# Substitutions in an antibody Fv designed against an ACT domain-containing protein

The target was an ACT domain-containing protein from Spirosomataceae: MYEQPQPDLPTLPSWQTVFQITGFDRLNFVGDVTNAIPQDEHCRILNLSFEADGVRAFGHLTVQTNDQQHFLLITRRLQSVKGLVSITQIN

The starting Fv, with heavy chain (HC) and light chain (LC) each numbered sequentially: VH: QVQLQQSGPELVRPGVSVKISCKGSGYDFDKALIHWVKQSHAKSLEWIGVFDVKNDVTNYNQKFKGRATMTVDKSSSTAYMELARLTSEDSAIYYCARDELDLGPGEDTFYWGQGTSVTVSS VL: DIVLTQSPASLAVSLGQRATISCRASESLSSKSINFVNWFQQKPGQPPKLLISAASRLASGVPARFIGSGSGTDFSLNIHPVEEDDTAMYFCQQDAGLYLTFGGGTKLEIK

The predicted pose of the binder on its target:
């Protein structure tokens, strides 16, 4: 059985964060959630799953960031989405 | 109900360090974001940085990086900010302020401590 | 760093009238319809207190006579009618960028 040494890969720090989000069921609420995520190479939406019942919209958002500064930036930005009722980091 | 109690006034000589404490109560410290803010005698406000207690993540204002050090003690629900190599320009009131990522219905999450006066005399 | 310029630096307003405080940013503080601007009130001898988040969302317990508005690079705080208890410093603050910055402050006096 031969094991090959794994090379040291250049890696950026990576955080995967899951948010549980509830807001008012309004035009563009889910769109605004996605627009809170910076449009750059440091942030990536991995999963977005929302439901609405005519009064509330609720669901989960999973994001991946590659540094601490952008992780903190996303957390602050999501709090500013209009119509947000609650947000919880569940992981 | 949320309370942030900061340590008392400091009078120090130039070149030394000061370490300010911020003890919280009335909220879940493990979910807190603890900000530190300088208010100069001209009343301007300057953000020093933030400590995310839940995720153990920090972000410093570049002006203070290398001089300011933020730490926490979860067992005592206390945040600390140490500022090194003080000069007269560091004479100010220093605030801690608590925020929280988790926003519940109708909750305000941003609360300030009473401030700690630091005077650097020559 | 994102620079916030407040105007005026001070104003005196008669009881019951309107106070208007402007905050202009060196770059946009908006992402589509989201505005990353907060307003704080600091009464004499007290720490700051959050008044408004996301440019227009009132903090708990803040009366509706405080009205935040604006988008892009231009934001304002309107207080109408002003009351005696409104004597304070007012600061805008942005959280759109990686580092938080504050405006220079506006002193409001009621005469």
């Amino acid at each position: 059985m031969y094991e090959q040494p794994q090379p040291d890969l250049p890696t950026l720090p990576s955080w995967q964060t899951v948010f549980q989000i509830t807001g008012f069921d309004r035009l563009n609420f889910v769109g605004d959630v996605t627009n809170a995520i910076p449009q750059d190479e440091h942030c990536r939406i991995l999963n977005l799953s929302f439901e609405a019942d005519g009064v509330r919209a609720f669901g989960h958002l999973t994001v991946q960031t590659n540094d601490q500064q952008h992780f903190l930036l996303i957390t602050r930005r999501l709090q500013s989405v209009k119509g947000l009722v609650s947000i919880t980091q569940i992981n | 109900q949320v309370q942030l109690q900061q340590s008392g006034p400091e009078l120090v000589r130039p070149g030394v360090s000061v370490k300010i404490s911020c003890k919280g109560s009335g909220y879940d410290f493990d979910k807190a974001l603890i900000h530190w803010v300088k208010q100069s005698h001209a009343k301007s406000l300057e953000w020093i940085g933030v400590f995310d207690v839940k995720n153990d993540v920090t972000n410093y204002n570049q002006k203070f990086k290398g001089r300011a050090t933020m730490t926490v003690d979860k067992s005592s629900s206390t945040a600390y900010m140490e500022l090194a190599r003080l000069t007269s320009e560091d004479s100010a009131i220093y605030y801690c302020a608590r925020d929280e990522l988790d926003l519940g219905p109708g909750e305000d999450t941003f609360y300030w401590g009473q401030g700690t006066s630091v005077t650097v005399s020559s | 760093d994102i620079v916030l310029t407040q105007s005026p630096a001070s104003l005196a307003v008669s009881l019951g009238q309107r106070a208007t405080i402007s905050c202009r940013a060196s770059e946009s503080l908006s992402s589509k319809s989201i505005n990353f601007v907060n307003w704080f009130q600091q009464k004499p001898g007290q720490p700051p207190k959050l008044l408004i988040s996301a440019a227009s969302r009132l903090a708990s317990g803040v009366p509706a006579r405080f009205i935040g508005s604006g988008s892009g690079t231009d934001f304002s705080l309107n207080i109408h009618p002003v009351e005696e208890d409104d004597t304070a410093m007012y600061f805008c603050q942005q959280d759109a960028g990686l580092y938080l910055t504050f405006g220079g402050g506006t002193k409001l006096e009621i005469k």

All structures and binding effects described here were predicted by computation, and none was measured.

## Step 1: HC Asn55Val

HC Asn55Val was predicted to leave the stability of the complex essentially unchanged. In CDR-H2, the asparagine had rested against target Phe71 and hydrogen bonded to target Gln89. Valine kept only the ring contact, suggesting that the bond was dispensable or offset by nonpolar packing. The starting Fv remained the working design.

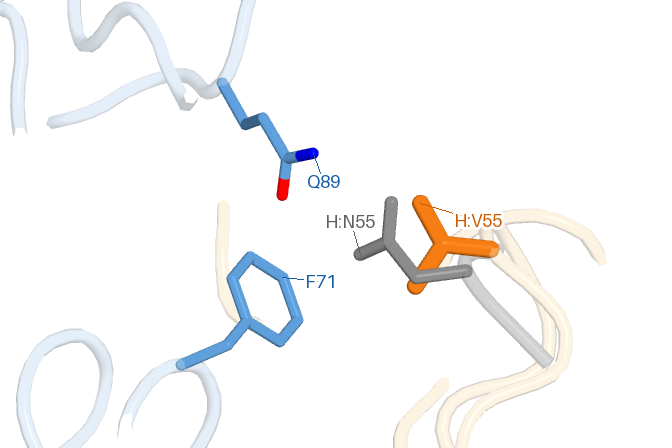
HC Asn55Val beside target Phe71 and Gln89, with the old side chain gray, the new one orange and target residues blue. Each close-up shows one of several predicted models, with close polar atoms joined by dashes; the text goes by what most predictions agree on, which may be fewer bonds.

## Step 2: LC Ser31Tyr

LC Ser31Tyr was predicted to destabilize the complex severely. This CDR-L1 serine had hydrogen bonded to the backbone of Asn35, in a target helix. The variant could not be placed reliably, so its contacts were unknown, but a bulky ring plausibly did not fit so close to the main chain. Serine stayed.

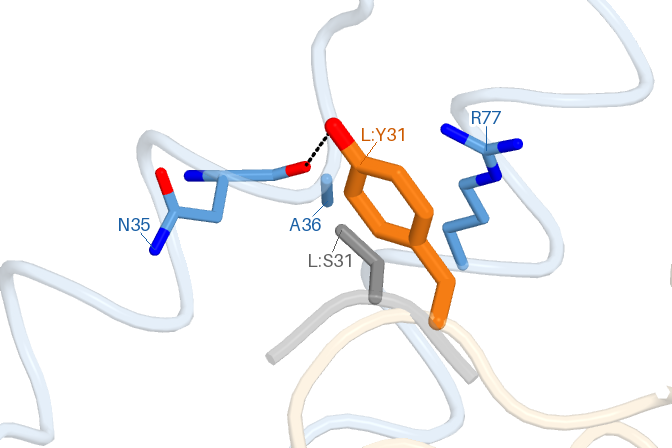
LC Ser31Tyr with target Asn35, Ala36 and Arg77.

## Step 3: HC Leu103Lys

A large predicted stabilization of the complex followed HC Leu103Lys. The CDR-H3 leucine had touched target Leu84 while its backbone paired with Ile87 on a target strand. Lysine preserved that pairing and exchanged Leu84 for target Gln79, where its long chain could both pack and donate a hydrogen bond, probably explaining the gain. HC Glu100 lost its backbone bond to Gln79, and HC Thr58 gained one to target Gln68. This became the working design.

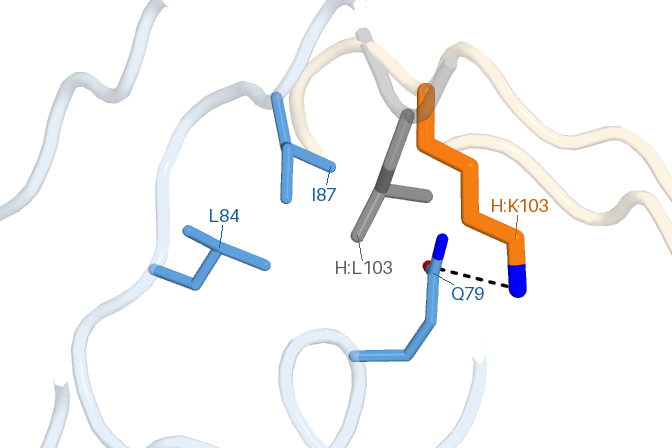
HC Leu103Lys with target Gln79, Leu84 and Ile87.

## Step 4: HC Lys103Gln/LC Leu100Trp

Together, HC Lys103Gln/LC Leu100Trp were predicted to destabilize the complex greatly, and no dependable binding arrangement emerged. Glutamine might have been too short to reproduce the lysine's bond to target Gln79, or tryptophan too large where the CDR-L3 leucine had met target Arg76. The effects could not be separated, and neither substitution was kept.

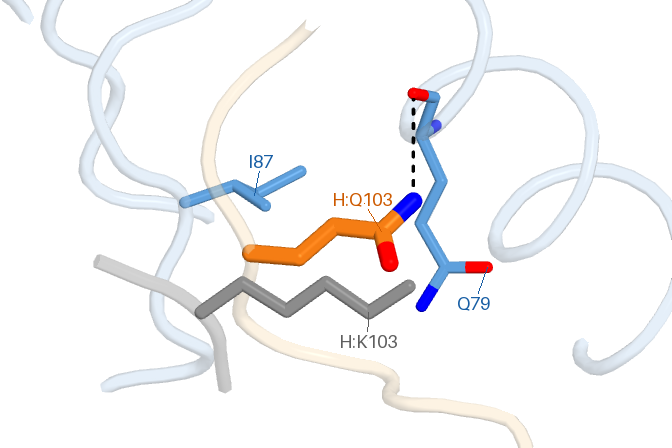
HC Lys103Gln with target Gln79 and Ile87.

## Step 5: LC Asp95Ile

With LC Asp95Ile, the complex was predicted to be strongly destabilized. The CDR-L3 aspartate had lain against target Arg76, a natural partner for a carboxylate. Isoleucine only grazed target Gln68 as the Fv shifted, and HC Val57, Thr58 and Asn59 lost contacts along the same target helix. Removing the charge beside Arg76 may have loosened the whole arrangement, and aspartate was retained.

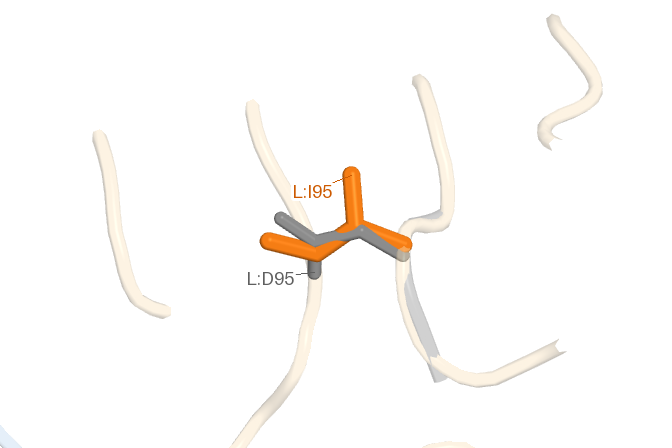
LC Asp95Ile, with the old binder laid onto the new pose and no target residue near enough to draw.

## Step 6: LC Ile34Met

LC Ile34Met was predicted to destabilize the complex. The CDR-L1 isoleucine had bridged two target helices, touching Asp32, Asn35 and Ala36 on one and Ser80 on the other. Methionine reached target Val81 but left Asp32 and Ser80, while the hydrogen bonds from LC Ser31 and Ala96 to the target disappeared. The longer side chain seemed to unsettle its neighbors, and it was not adopted.

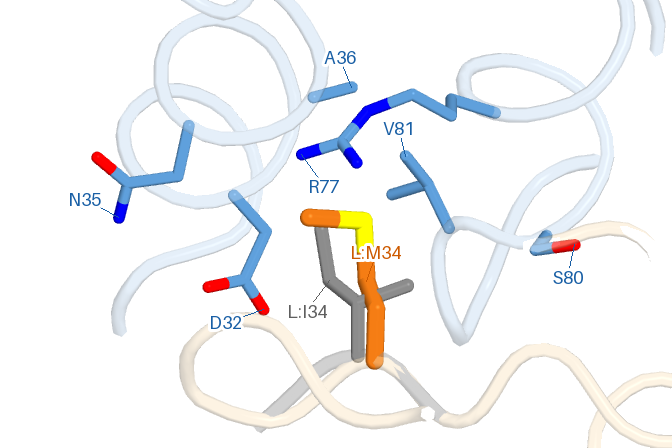
LC Ile34Met among target Asp32, Asn35, Ala36, Ser80 and Val81.

## Step 7: LC Asp95Leu/Leu98Ile

The CDR-L3 pair LC Asp95Leu/Leu98Ile destabilized the complex in the prediction. Ile98 kept the leucine's contacts with target Gln69, His70 and Leu73, whereas Leu95 merely brushed target Leu73, Arg76 and Arg77. Added CDR-H3 contacts did not compensate. Loss of the aspartate was a plausible cause, given step 5, though it was not isolated here. Both were discarded.

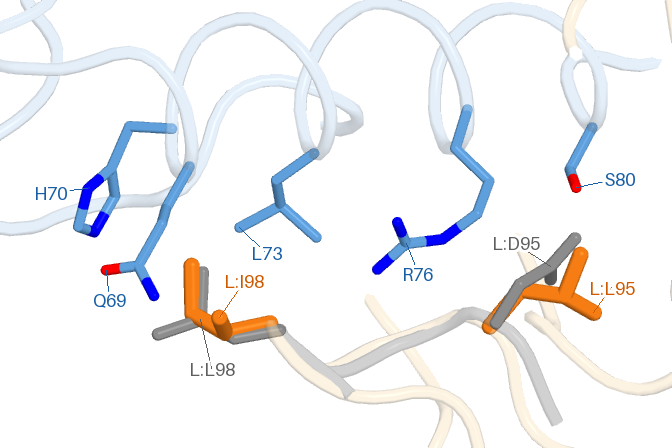
LC Asp95Leu/Leu98Ile with target Gln69, His70, Leu73 and Arg76.

## Step 8: HC Pro105Asp/LC Phe36Tyr

HC Pro105Asp/LC Phe36Tyr was predicted to destabilize the complex. In CDR-H3, aspartate kept the proline's contact with target Val85 and added a backbone hydrogen bond to it. In CDR-L1, tyrosine still lay against target Arg77 and Ser80, although LC Ile34 lost target Asn35. These small differences did not clearly explain the result or implicate either substitution, and the working design was unchanged.

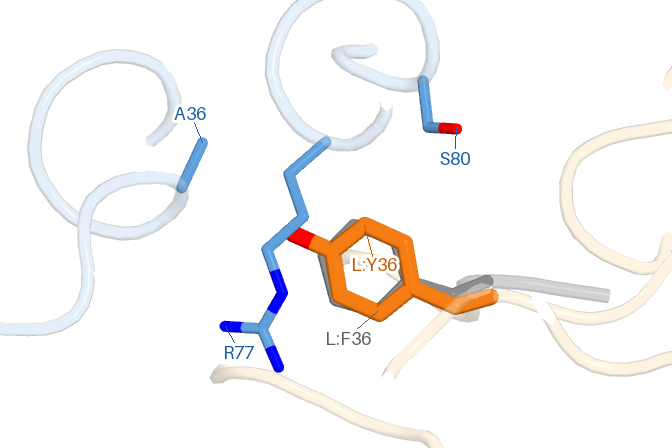
LC Phe36Tyr with target Ala36, Arg77 and Ser80.

## Step 9: LC Leu98Phe

For LC Leu98Phe, the prediction was a sharp destabilization of the complex. Phenylalanine touched target Gln69, His70 and Leu73, as leucine had. Nearby, however, LC Tyr99 lost its hydrogen bond to Gln69, HC Asn59 its packing on Gln69, and HC Thr58 its bond to target Gln68. The ring may have crowded this end of the helix, and leucine was kept.

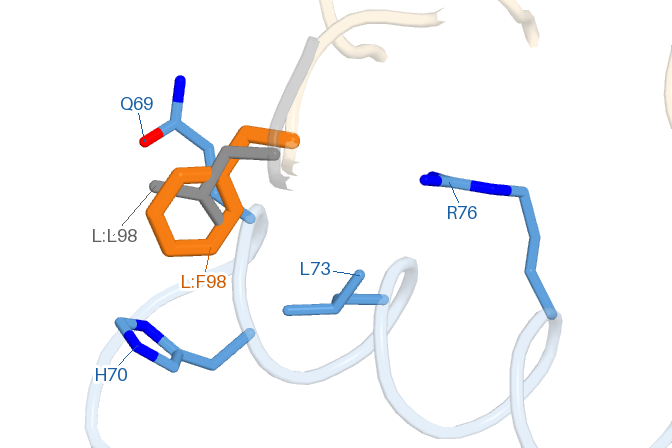
LC Leu98Phe with target Gln69, His70, Leu73 and Arg76.

## Step 10: LC Ile34Val

LC Ile34Val was predicted to stabilize the complex. Valine held on to target Asp32 and Ser80 but gave up Asn35 and Ala36. LC Phe36 took over the Ala36 contact, and LC Ser56 gained a hydrogen bond to target Lys82. Set beside the methionine result, this suggested that a compact, branched residue let the light chain settle more comfortably. Valine entered the working design.

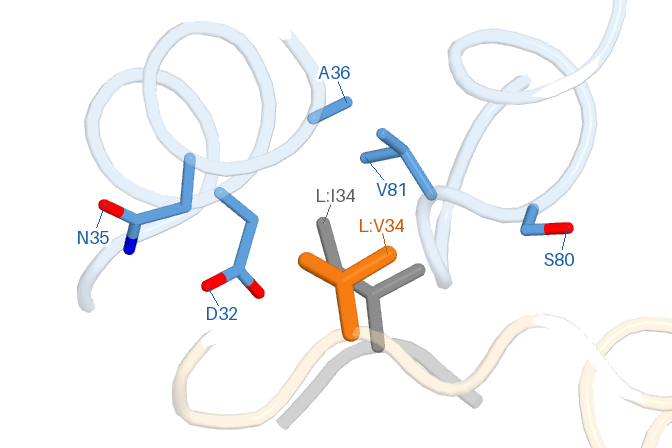
LC Ile34Val among target Asp32, Asn35, Ala36, Ser80 and Val81.

## Step 11: HC Asn55Leu/Asp102Glu

Combining HC Asn55Leu/Asp102Glu gave a predicted destabilization of the complex. Leu55 lost target Phe71 and the hydrogen bond to target Gln89. In CDR-H3, Glu102 still touched target Thr88 but lacked the aspartate's bond to the Gln89 backbone. HC Lys54 and Leu101 also let go of Gln89, so a looser hold on this strand was a likely cause. The pair was dropped.

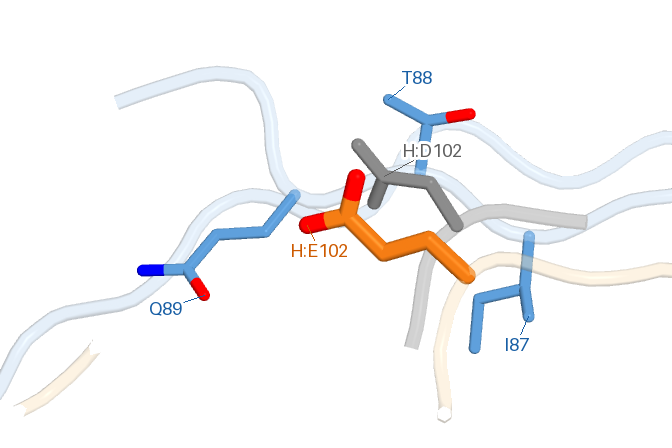
HC Asp102Glu with target Ile87, Thr88 and Gln89.

## Step 12: HC Asp102Glu

On its own, HC Asp102Glu was also predicted to destabilize the complex. This time glutamate retained both the Thr88 contact and the bond to the Gln89 backbone. The losses lay elsewhere: HC Val57 left target Trp15, LC Phe36 left target Ala36, and a salt bridge that LC Asp95 had by now formed with target Arg76 broke. Accommodating the extra methylene may have nudged the Fv, and aspartate stayed.

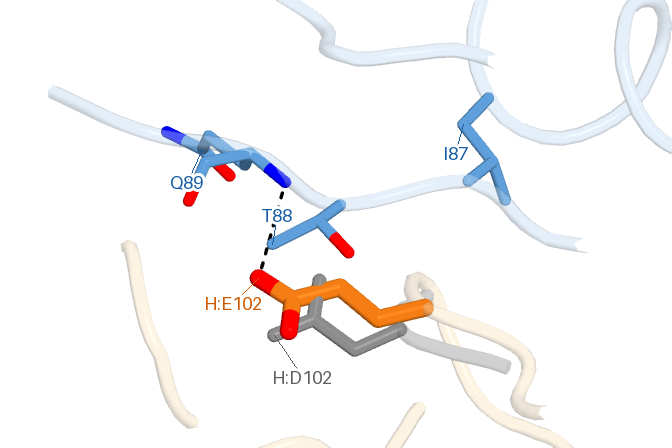
HC Asp102Glu with target Ile87, Thr88 and Gln89.

## Step 13: HC Leu101Phe/LC Val34Pro

HC Leu101Phe/LC Val34Pro was predicted to destabilize the complex substantially. The CDR-H3 phenylalanine kept target Phe19, Thr75 and Gln89 and added packing on Gln79 and Ile87, while proline lost target Asp32. The Fv shifted, parting HC Asp52 from target Leu72 and LC Ser31 from the Asn35 backbone. Either ring bulk or a constrained CDR-L1 could have been responsible, and neither substitution was carried forward.

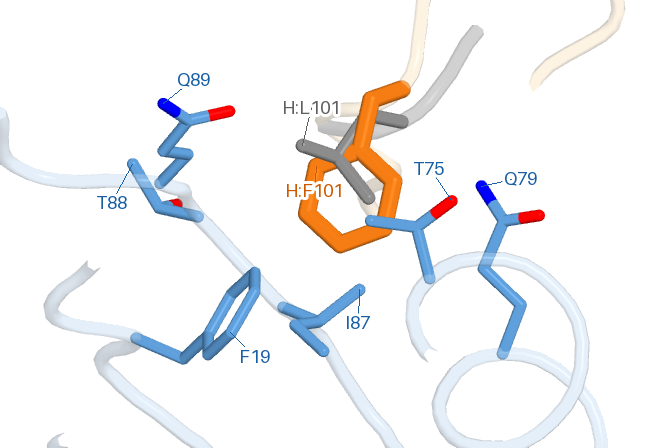
HC Leu101Phe with target Phe19, Thr75, Gln79, Ile87 and Gln89.

## Step 14: HC Phe110Tyr

HC Phe110Tyr neither stabilized nor destabilized the predicted complex appreciably. This CDR-H3 position made no persistent target contact with either ring, so the hydroxyl had little to offer. The LC Asp95 salt bridge to target Arg76 disappeared without evident cost, a caution against crediting that bond alone for the aspartate's value. Phenylalanine remained.

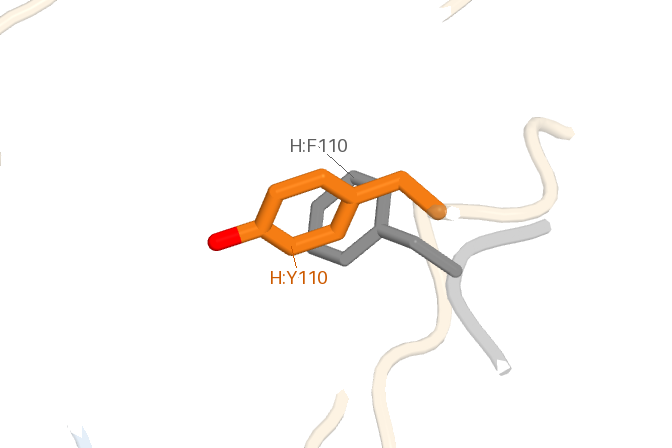
HC Phe110Tyr, with no target residue near enough to draw.

## Step 15: HC Leu33Phe/LC Ser33Arg

The complex was predicted to be stabilized by HC Leu33Phe/LC Ser33Arg. In CDR-H1, phenylalanine packed against target Leu72 and Thr75, which leucine had hardly reached. In CDR-L1, arginine replaced the serine's hydrogen bond to target Asp32 with a salt bridge and also touched target Asn28. Better filling and charge pairing could both have helped, apparently outweighing lost contacts with target Gln89 and the HC Lys103 backbone bond to target Ile87. Both joined the working design.

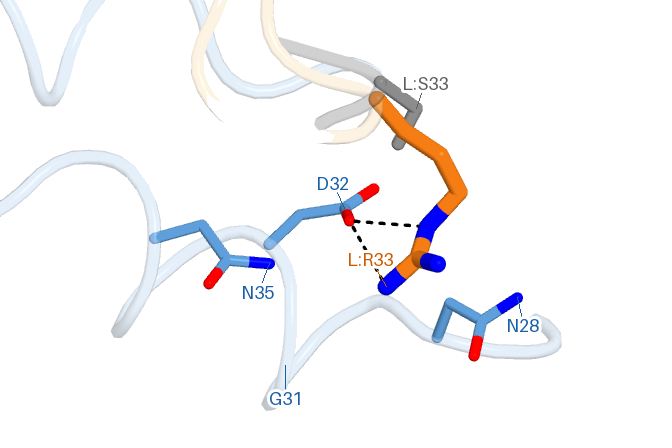
LC Ser33Arg with target Asn28, Gly31, Asp32 and Asn35.

## Step 16: HC Phe33Leu/LC Ala96Glu

HC Phe33Leu/LC Ala96Glu was predicted to destabilize the complex heavily, leaving no trustworthy placement. The first substitution removed the ring from target Leu72 and Thr75. The second put a long acidic side chain where the CDR-L3 backbone had bonded to target Arg77. Since earlier designs had accommodated HC Leu33, glutamate was the likelier problem, though it was never tested alone. Both were rejected.

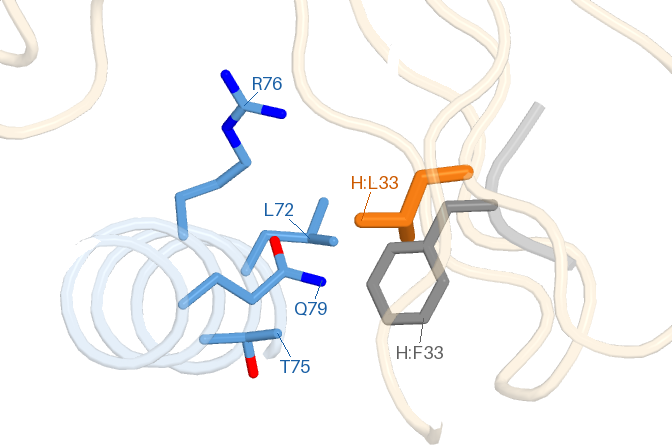
HC Phe33Leu with target Leu72, Thr75, Arg76 and Gln79.

## Step 17: LC Phe36Tyr

Tested singly, LC Phe36Tyr was predicted to destabilize the complex. Tyrosine kept target Arg77 but lost Ala36 and Ser80. HC Lys103 and LC Ser31 lost their hydrogen bonds to target Gln79 and Asn35, and new CDR-H3 bonds did not make up the difference. The hydroxyl seemed poorly suited to this spot between the helices, consistent with step 8, and phenylalanine was retained.

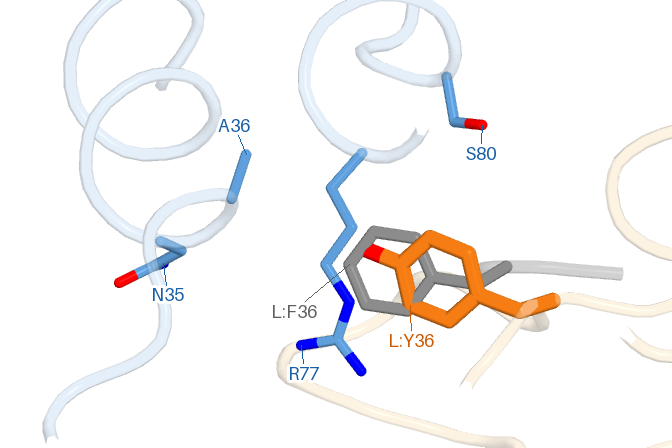
LC Phe36Tyr with target Asn35, Ala36, Arg77 and Ser80.

## Step 18: HC Leu101Pro/LC Leu98Arg

A major destabilization of the complex was predicted for HC Leu101Pro/LC Leu98Arg, which gave no reliable docking. Proline may have distorted CDR-H3 where leucine had covered target Phe19, Thr75, Gln79 and Ile87. Arginine brought bulk and charge to a site beside target Leu73, near the positive Arg76. Either could have sufficed, and both leucines stayed.

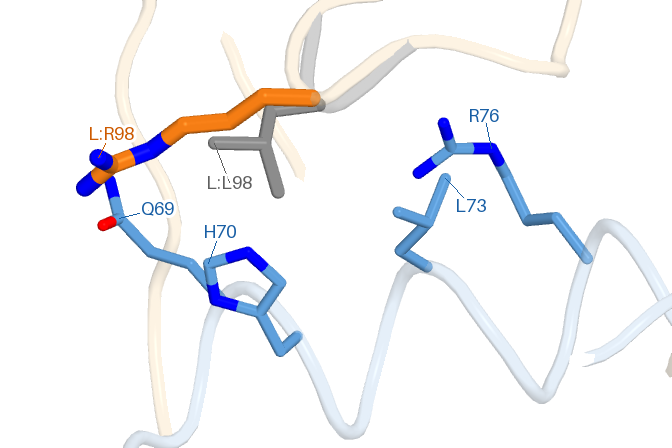
LC Leu98Arg, laid onto the earlier design's pose, with target Gln69, His70, Leu73 and Arg76.

## The resulting design and the target's preferences

The best design came from step 15 and carried HC Leu33Phe/Leu103Lys and LC Ser33Arg/Ile34Val. Its interface was modelled with confidence, and its complex was predicted to be far more stable than the starting one.

Its sequence was: VH: QVQLQQSGPELVRPGVSVKISCKGSGYDFDKAFIHWVKQSHAKSLEWIGVFDVKNDVTNYNQKFKGRATMTVDKSSSTAYMELARLTSEDSAIYYCARDELDKGPGEDTFYWGQGTSVTVSS VL: DIVLTQSPASLAVSLGQRATISCRASESLSSKRVNFVNWFQQKPGQPPKLLISAASRLASGVPARFIGSGSGTDFSLNIHPVEEDDTAMYFCQQDAGLYLTFGGGTKLEIK

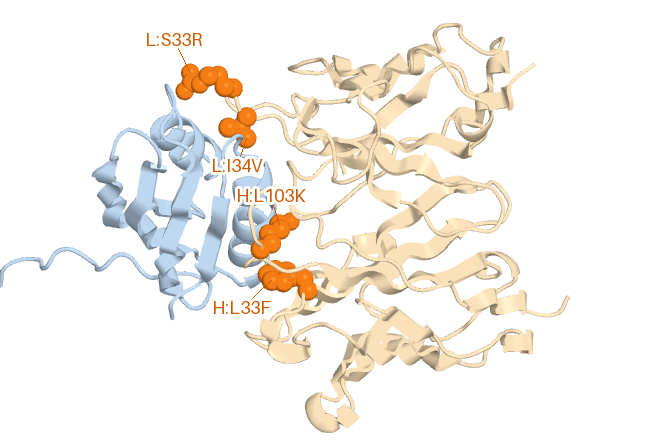
The whole final complex, with the target pale blue, the binder pale orange and side chains that differ from the start as orange spheres.

The target helix spanning Gln68 to Ser80 carried much of the interface. Along it, the predictions favored lysine at HC 103 for Gln79, aspartate at LC 95 beside Arg76, leucine at LC 98 against Leu73, and phenylalanine at LC 36 near Arg77 and Ser80. On the helix bearing Asp32 and Asn35, they favored a small hydrogen-bonding residue at LC 31 and compact valine at LC 34. Phenylalanine at HC 33 over Leu72 and arginine at LC 33 facing Asp32 were favored as a pair. At target Thr88, aspartate suited HC 102 better than glutamate. HC Leu101 packed between helix and strands, though it was never varied alone.

The predictions argued against hydrophobic replacements for LC Asp95 and against extra bulk or length at LC 31, 34, 36 and 98. Prolines at HC 101 and LC 34, tryptophan at LC 100 and glutamate at LC 96 were suspect, but appeared only in pairs. Overall, the predictions favored side chains that reached a complementary partner without displacing their neighbors.